# Redesigning a minibinder against a NUDIX domain-containing protein

The target is a NUDIX domain-containing protein from Gammaproteobacteria.

Target sequence: MNKACPLVIRKNNEQYEFLAFEHPLAGNQIVKGTIESGESLEAACERELFEESGLVGKVVSDLGCWDAKFEGQVWGFCEIELDSTPAERWEHSCLDDNGHTFRFYWQALDSQLDENWHPLFKGAIEYVKSAITNTGTRLVNSRVL

Starting binder sequence: MSEKERELREIYRRLVEIYELLWGLFRYLRDNFEDASPEIITLVRKQAFKVFEAIEIVEDLIREERRKEREEEEEEEQ

Co-folded model of the target and the binder:
């Protein structure tokens, strides 16, 4: 496992949504980054979320890993509980990604992902949907008080 | 920065330029010619996605070179 994918999932008007962004060069994506030497999946997820989105949160669930069948990449997924509620949309400049500005938004989990999504990310979201259904994992941000 | 990392960063910069052109062309065609040329739009998008994949590979190669440089610096400090 060499890539960390922090997932932020919320419930809005009886629909689950996940945090996505528009990359100026690559269309729509989720946060993903390389796990550093000696770094846990959980630590990498929290670090990459902060670096790429500016959000602070903690891992609350391990959603497993997925063989992307691309250049030896195996993506690990963790559900994140945020420290605070973010805006509906915001921009974040990632200096390590040549200063590109990522535009964050919420994508419906049950939506068909359109032509702005690279097949790698479409596959990743299909894995996540399956992992949530098959494990019976309860989403923290969707809990009823 | 090593000479190899500098070469990889030049390759990265060139791939980004190519990707910006392809993605820009894809959006232009989609916005202006969707009904007339759906095959062209599909082909241009596929090429942009392949360049994105090449950028991913080069990013990983750059990270590996930086890791090697950190390890060499740590050994020299001992």
């Amino acid at each position: 496992m060499n890539k960390a994918c922090p997932l932020v999932i919320r419930k809005n008007n009886e629909q689950y949504e996940f945090l996505a962004f528009e990359h100026p060069l690559a269309g729509n994506q989720i946060v993903k980054g390389t796990i550093e030497s000696g770094e846990s999946l959980e630590a990498a997820c929290e670090r990459e979320l902060f670096e790429e989105s500016g959000l602070v949160g903690k891992v609350v669930s391990d959603l497993g890993c997925w063989d992307a069948k691309f250049e030896g990449q195996v993506w690990g997924f963790c559900e994140i509980e945020l420290d605070s509620t973010p805006a509906e949309r915001w921009e974040h400049s990632c200096l390590d990604d040549n200063g590109h500005t990522f535009r964050f938004y919420w994508q419906a989990l049950d939506s068909q992902l359109d032509e702005n999504w690279h097949p790698l990310f479409k596959g990743a979201i299909e894995y996540v949907k399956s992992a949530i259904t098959n494990t019976g994992t309860r989403l923290v941000n969707s809990r009823v008080l | 920065m090593s000479e190899k990392e500098r070469e990889l960063r030049e390759i990265y910069r060139r791939l980004v330029e190519i990707y910006e052109l392809l993605w820009g062309l894809f959006r232009y065609l989609r916005d202006n010619f969707e009904d007339a040329s759906p095959e062209i739009i599909t082909l241009v998008r596929k090429q942009a996605f392949k360049v994105f994949e090449a950028i991913e590979i080069v990013e990983d190669l750059i990270r590996e070179e930086r890791r090697k440089e950190r390890e060499e610096e740590e050994e020299e400090e001992q």

All structures here come from modelling, and every effect on binding is predicted from those structures rather than measured.

## Phe49Glu

Problem: Phe49, on the binder's second helix, rests against the target's Trp117, His118 and Pro119 and makes a backbone hydrogen bond to His118. What happens if it becomes glutamate?

Solution: The modelled interaction gets weaker, and the parent sequence stays. The candidate cannot be placed reliably on the target, but a charged carboxylate is probably a poor partner for this patch of rings.

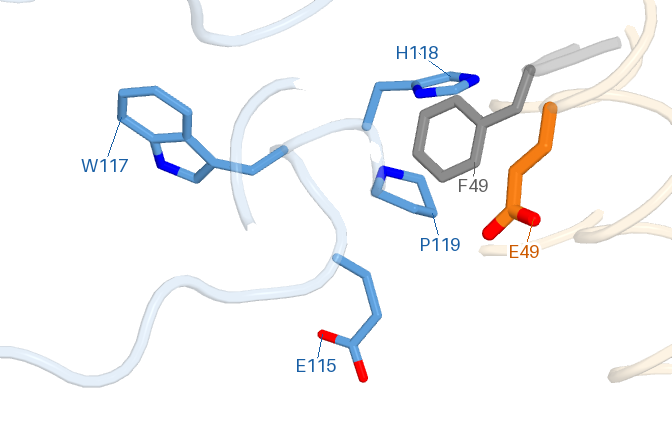
Phe49Glu beside the target's Trp117, His118 and Pro119, with the old side chain gray, the new one orange and target residues blue. Here and below, any dashes link polar atoms that lie close in one sampled model; the discussion ignores those that don't recur across predictions.

## Phe52Val

Problem: One turn along, the binder's Phe52 touches the target's Ala26, His118 and Phe121. How does valine compare?

Solution: The predicted interaction is far weaker, so the substitution is dropped. No dependable binding geometry emerges. Valine is hydrophobic too, but is likely too short to span those three residues.

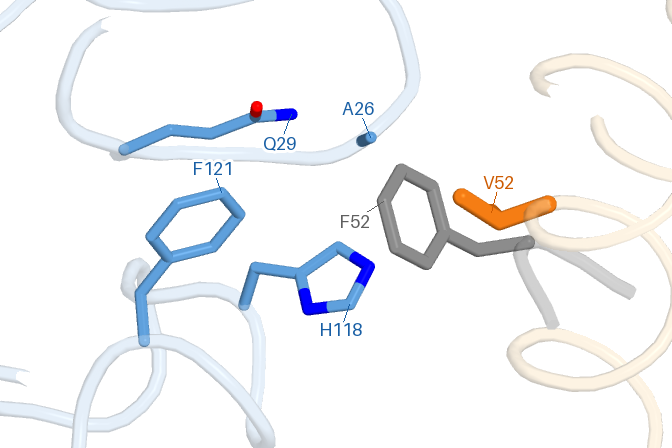
Phe52Val among the target's Ala26, His118 and Phe121.

## Phe52His+Arg63Tyr

Problem: Histidine replaces Phe52 beside the target's Ala26, His118 and Phe121, while tyrosine replaces Arg63, which meets the target's Thr34 farther along helix 2. What does the pair do?

Solution: It greatly weakens the modelled interaction and is set aside. The new contacts are uncertain. A smaller, more polar ring may suit position 52 poorly, though neither substitution is tested alone.

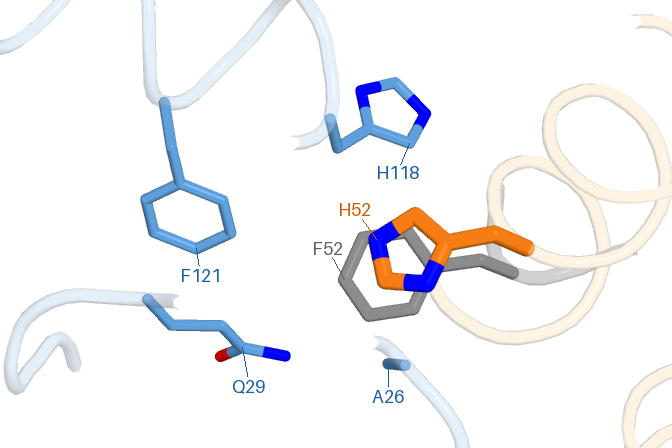
Phe52His with the target's Ala26, His118 and Phe121.

## Val16Ala

Problem: On the binder's first helix, Val16 leans on the target's Leu25. What follows from trimming it to alanine?

Solution: Predicted binding is essentially unchanged, and the parent sequence keeps valine. Ala16 has no consistent contact with the target, which suggests that the original one contributes little.

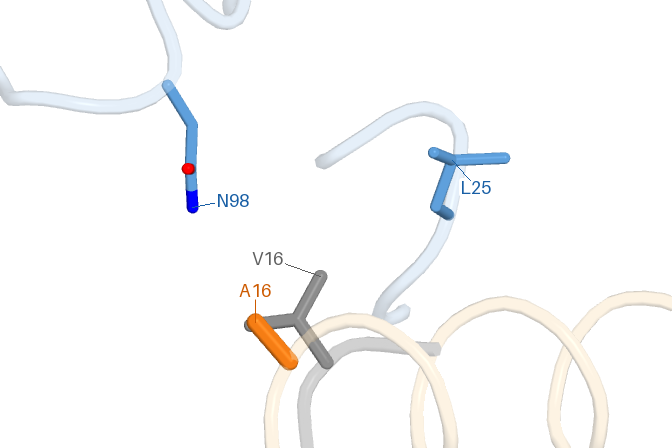
Val16Ala near the target's Leu25 and Asn98.

## Phe52Gln+Glu53Val

Problem: Phe52 contacts the target's Ala26, His118 and Phe121. Its neighbor Glu53 lies against the target's Phe70 and His118, hydrogen-bonding to the latter. What if they become glutamine and valine?

Solution: A much weaker modelled interaction results, and neither substitution is kept. The binder's placement is unclear. Removing an aromatic ring and a hydrogen-bonding group could both matter, but their costs cannot be separated.

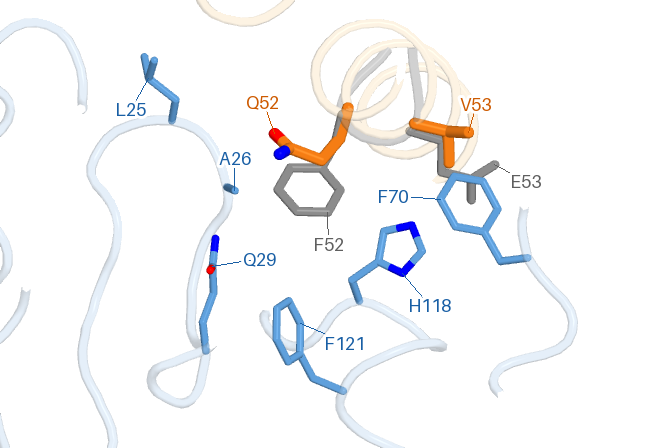
Phe52Gln+Glu53Val, overlaid on the parent's pose, with the target's Ala26, Phe70, His118 and Phe121.

## Arg45His

Problem: Arg45, on helix 2, lies against the target's Glu115 and forms a salt bridge with it. How does histidine fare here?

Solution: The computed interaction weakens sharply, so arginine stays. There is no trustworthy pose to inspect, but histidine, shorter and mostly neutral, would be unlikely to preserve the salt bridge.

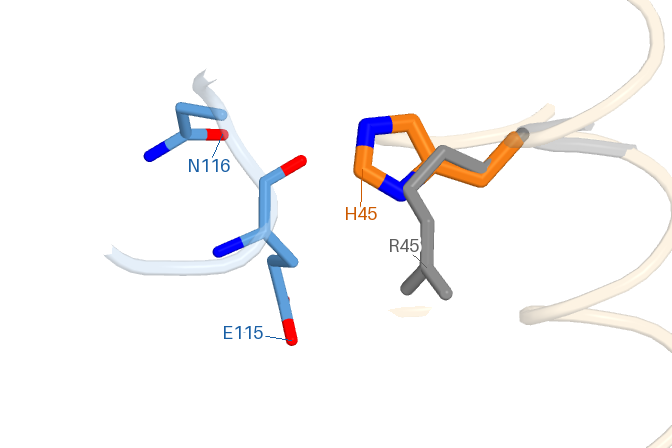
Arg45His, superimposed on the parent's pose, beside the target's Glu115.

## Trp23Tyr

Problem: Trp23, on helix 1, covers the target's Ala26, Gly27 and Asn116. What does exchanging it for tyrosine do?

Solution: This candidate is predicted to bind more weakly and is not carried forward. Its contacts are unresolved. Alanine and glycine leave the target's backbone accessible, and the broad indole may cover that surface more fully than a single ring.

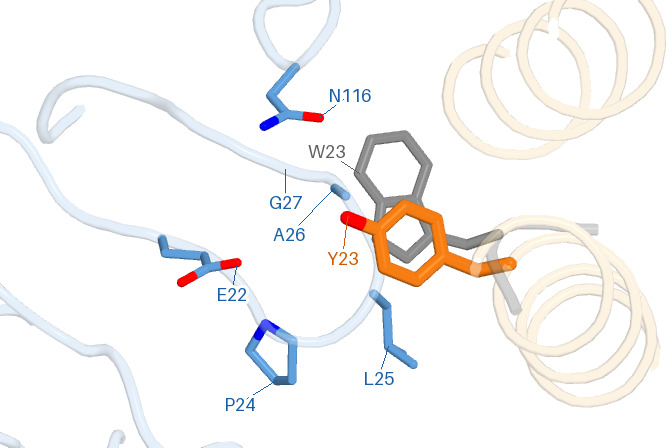
Trp23Tyr next to the target's Ala26, Gly27 and Asn116.

## Phe49Met

Problem: Consider again the binder's Phe49, against the target's Trp117, His118 and Pro119. What about methionine, which is flexible and nonpolar?

Solution: The modelled interaction gets far weaker, and phenylalanine remains. Although no clear pose emerges, hydrophobicity alone appears insufficient. The flat, rigid ring may be what this patch needs.

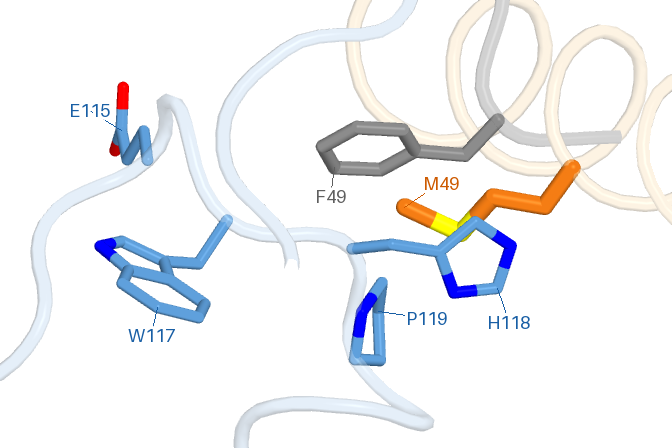
Phe49Met with the target's Trp117, His118 and Pro119.

## Val16Phe+Asp60Ser

Problem: Val16, touching the target's Leu25, grows into phenylalanine. On helix 2, Asp60, salt-bridged to the target's Lys3, becomes serine. What is the net effect?

Solution: Together they weaken the predicted interaction, and both are discarded. The candidate's position on the target is uncertain. Serine cannot supply the charge pair and phenylalanine might crowd its surroundings, so either could be responsible.

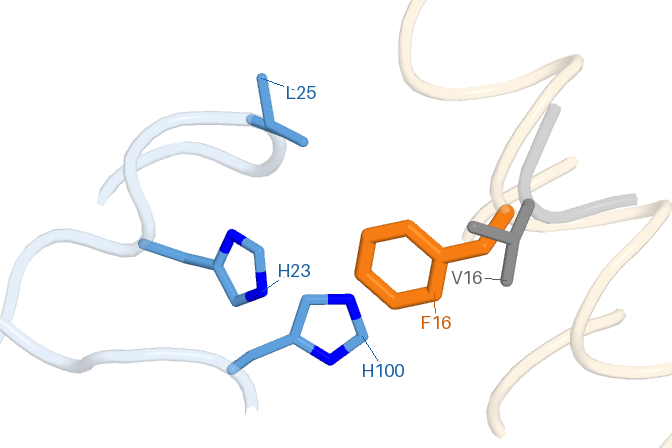
Val16Phe near the target's His23, Leu25 and His100.

## Tyr19Trp

Problem: Tyr19, on helix 1, sits against the target's Leu25 and Ala26 and hydrogen-bonds to their backbone. How does tryptophan compare?

Solution: Modelled binding is weaker, leaving the parent sequence in place. The new contacts cannot be assigned reliably, but the larger ring may be hard to accommodate beside this stretch of the target.

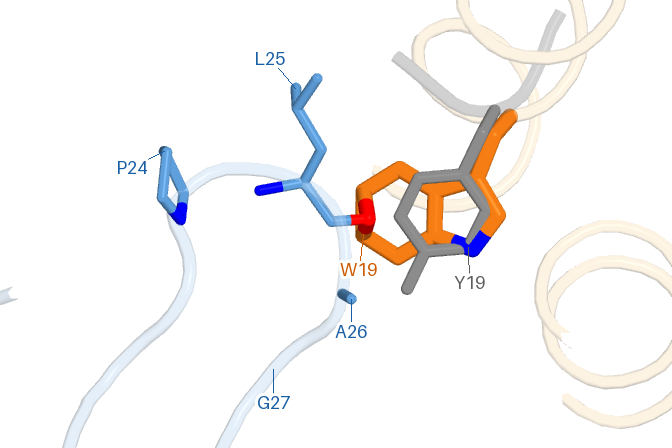
Tyr19Trp alongside the target's Pro24, Leu25, Ala26 and Gly27.

## Glu56Asn

Problem: Glu56, on helix 2, forms a salt bridge with the target's Lys32 and touches its Phe70. What happens with asparagine?

Solution: The predicted interaction becomes much weaker, so glutamate is retained. No reliable arrangement of the complex is found. Being shorter and uncharged, asparagine presumably gives up the attraction to the lysine.

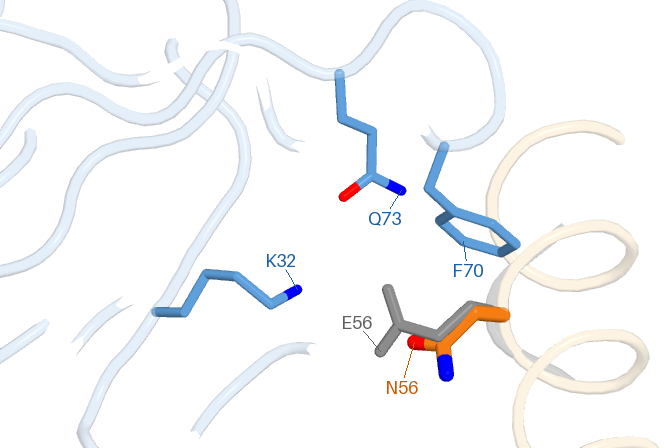
Glu56Asn with the target's Lys32, Phe70 and Gln73.

## Arg63Phe

Problem: The binder's Arg63 touches the target's Thr34 and makes no salt bridge across the interface. What does phenylalanine do in its place?

Solution: The modelled interaction gets stronger, and this candidate becomes the parent sequence. Phe63 lies against the target's Thr34 and Glu36, plausibly covering their nonpolar portions. Elsewhere, the binder's Glu56 gains a hydrogen bond to the target's Gln73, while the binder's Phe26 loses contact with the target's Glu115. That a ring suits position 63 hints that histidine was the liability in Phe52His+Arg63Tyr, although tyrosine could behave differently from phenylalanine.

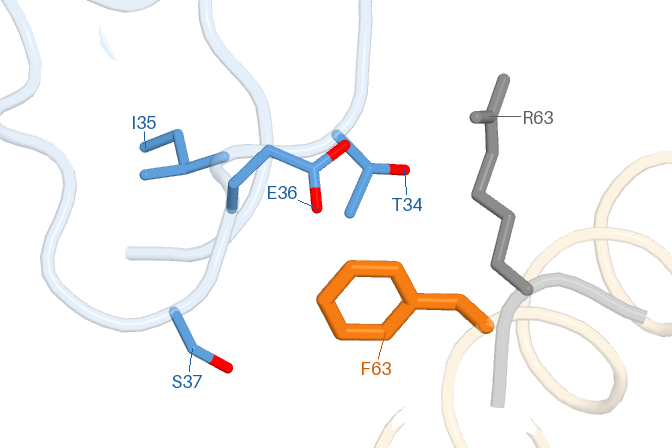
Arg63Phe beside the target's Thr34, Ile35, Glu36 and Ser37.

## Phe49Thr

Problem: In the new parent sequence, Phe49 still meets the target's Trp117, His118 and Pro119. What if it becomes the small, branched threonine?

Solution: Predicted binding is far weaker, and the substitution is rejected. Thr49 still touches the target's His118 and Pro119 and keeps the backbone hydrogen bond, but misses Trp117. The target's Glu115 regains contact with the binder's Phe26 but loses its salt bridge to the binder's Arg45. With glutamate and methionine also falling short, the ring itself seems important.

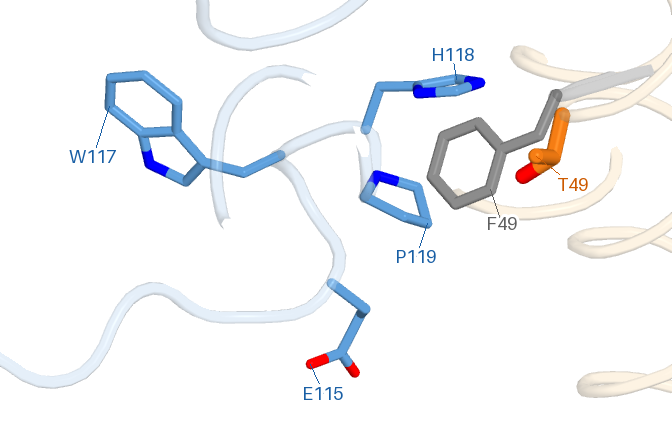
Phe49Thr with the target's Glu115, Trp117, His118 and Pro119.

## Glu56Asn+Asp60Glu

Problem: The binder's Glu56 now engages the target's Lys32, Phe70 and Gln73, and its Asp60 pairs with the target's Lys3. What comes of asparagine at 56 combined with a longer acid at 60?

Solution: The modelled interaction is greatly weakened, and the parent sequence stands. The contacts are undetermined. Glu56Asn was very costly alone in the earlier parent, so it could explain this result, leaving the effect of Asp60Glu unknown.

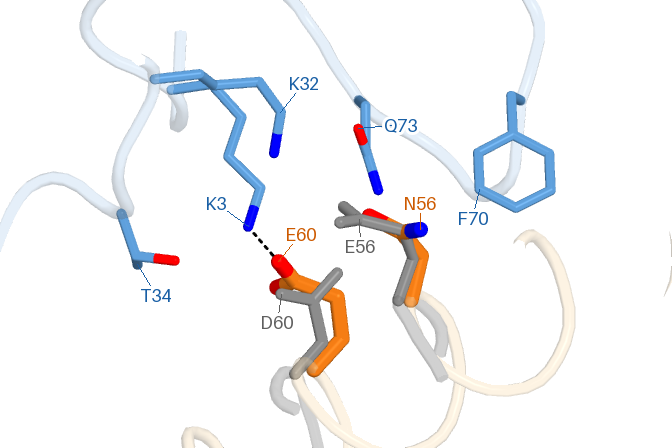
Glu56Asn+Asp60Glu near the target's Lys3, Lys32, Phe70 and Gln73.

## Val16Ile

Problem: In the current parent sequence, Val16 only grazes the target's Asn98. What does isoleucine, one carbon larger, do?

Solution: The computed interaction holds about level, and valine stays. Ile16 merely brushes the target's Asn98 and His100. Like the alanine result, this suggests a peripheral position that tolerates modest changes in size.

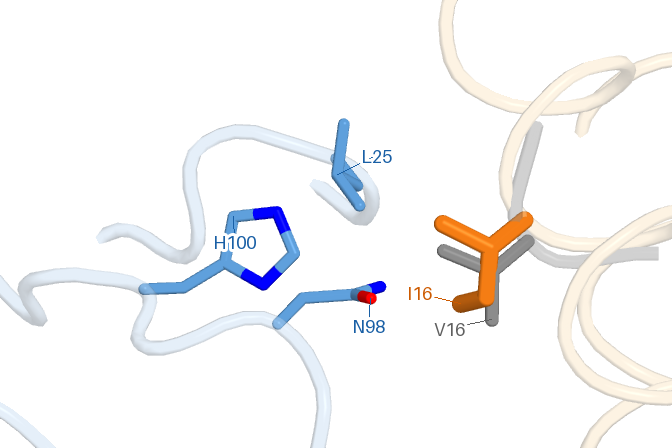
Val16Ile with the target's Leu25, Asn98 and His100.

## Tyr19Leu

Problem: The binder's Tyr19 now rests on the target's Ala26, without the backbone hydrogen bonds seen at the start. What happens when leucine replaces it?

Solution: The modelled interaction gets far stronger, and Tyr19Leu joins Arg63Phe in the parent sequence. Leu19 settles against the target's Leu25, and the binder's Arg45 gains a hydrogen bond to the backbone of the target's Glu115. A compact aliphatic side chain may fit beside the target's leucine more easily than a ring does.

The contacts explain the size of the gain only partly, since other shifts look unfavorable. The binder's Trp23 and Arg30 lose the target's Asn116, its Phe49 loses the backbone hydrogen bond, and its Glu59 approaches the target's like-charged Asp97.

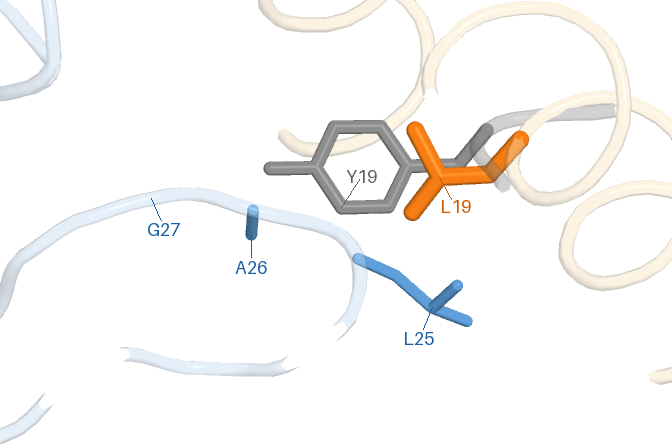
Tyr19Leu beside the target's Leu25, Ala26 and Gly27.

## Tyr12Ser+Leu19Phe

Problem: On helix 1, Tyr12 skims the target's Asp97 and Asn98, while Leu19 meets the target's Leu25. How do serine at 12 and phenylalanine at 19 fare?

Solution: The pair gives a weaker predicted interaction and is not kept. Ser12 makes no lasting contact, while Phe19 touches the target's Leu25 and Ala26. The binder's Trp23 and Arg30 recover the target's Asn116, but its Arg45 loses the recently gained hydrogen bond and its Phe52 loses the target's Ala26. A ring at 19 may compete for that alanine, though Tyr12Ser could also contribute.

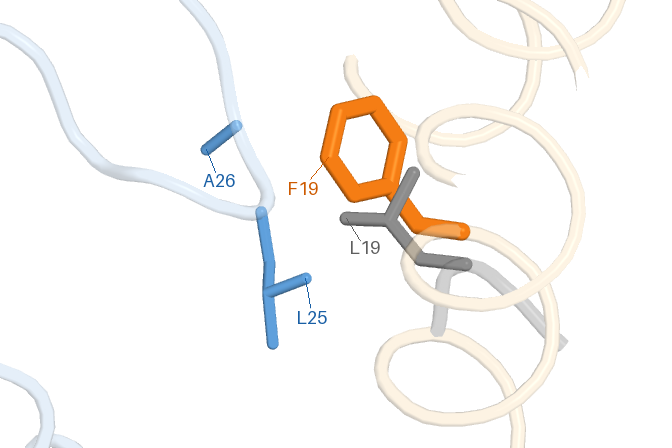
Leu19Phe with the target's Leu25 and Ala26.

## Phe26Tyr+Phe52Trp

Problem: Phe26, on helix 1, just reaches the target's Asn116, and Phe52, on helix 2, contacts the target's Ala26, His118 and Phe121. What follows from adding a hydroxyl to the first and enlarging the second to tryptophan?

Solution: Modelled binding strengthens, and both substitutions enter the parent sequence. Tyr26 hydrogen-bonds to the target's Asn116, as does the binder's Arg30 again. Trp52 keeps the old partners and adds the target's Leu120, while the binder's Glu59 no longer lies close to the target's Asp97. Added hydrogen bonding and broader hydrophobic coverage are both plausible reasons, and neither substitution can be credited alone.

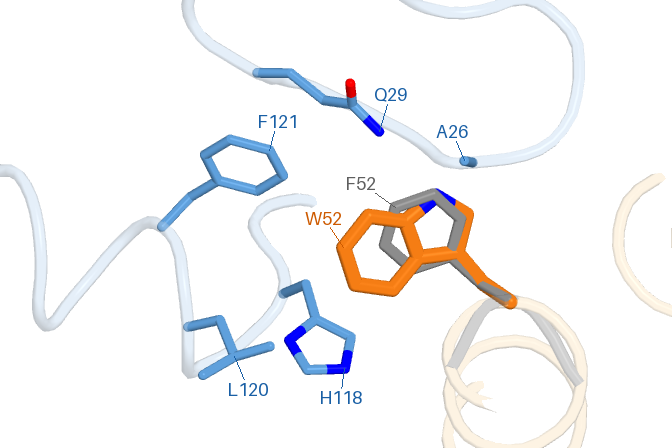
Phe52Trp among the target's Ala26, His118, Leu120 and Phe121.

## Arg45Val

Problem: The binder's Arg45 still lies against the target's Glu115 in a salt bridge. What does valine do in this parent sequence?

Solution: The predicted interaction turns far weaker, so arginine is kept. The candidate has no well-defined placement. Valine, like histidine, lacks arginine's reach and dependable positive charge, which points to the salt bridge as the likely loss.

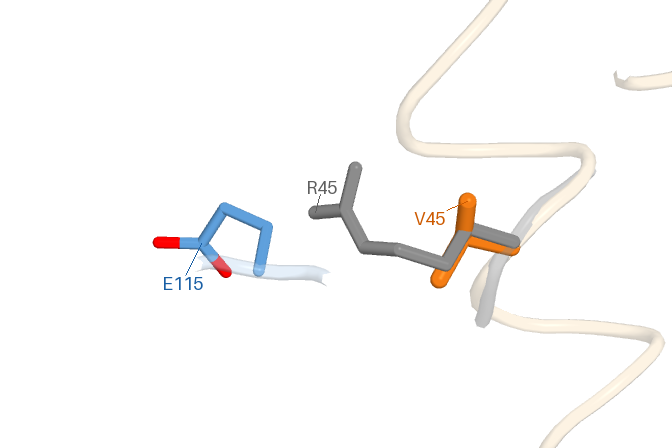
Arg45Val, laid over the parent's pose, beside the target's Glu115.

## What this target wants from a binder

The best design carries Tyr19Leu+Phe26Tyr+Phe52Trp+Arg63Phe. Its interface is modelled with confidence, and its predicted interaction is far stronger than that of the starting binder.

Final sequence: MSEKERELREIYRRLVEILELLWGLYRYLRDNFEDASPEIITLVRKQAFKVWEAIEIVEDLIFEERRKEREEEEEEEQ

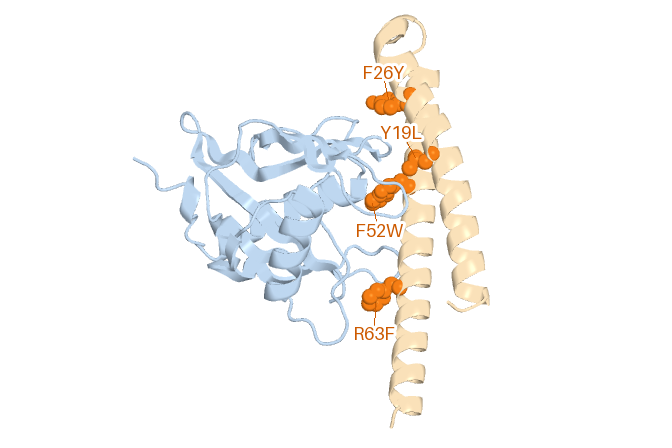
The whole final complex, with the target pale blue, the binder pale orange and side chains that differ from the start as orange spheres.

On binder helix 2, the predictions favor aromatic rings flanked by matched charges. Phe49 and a large aromatic at 52 cover the target's stretch from Trp117 to Phe121, and Phe63 extends the interface over the target's Thr34 and Glu36. Position 45 favors arginine opposite the target's Glu115, and position 56 glutamate opposite its Lys32. The binder's Glu53 and Asp60 keep polar contacts with the target's His118 and Lys3, respectively, but change only in paired substitutions, so their importance is less certain.

On helix 1, the predictions favor leucine at 19 against the target's Leu25, and tryptophan at 23 over the target's Ala26 and Gly27. Tyrosine at 26 offers a hydrogen bond to the target's Asn116, though its benefit is seen only together with tryptophan at 52. Position 16 accepts alanine, valine or isoleucine about equally.

The models argue against removing the ring at 49, shrinking the side chain at 23 or 52, placing a bulky aromatic at 19, or trading the long charged residues at 45 and 56 for shorter, neutral ones.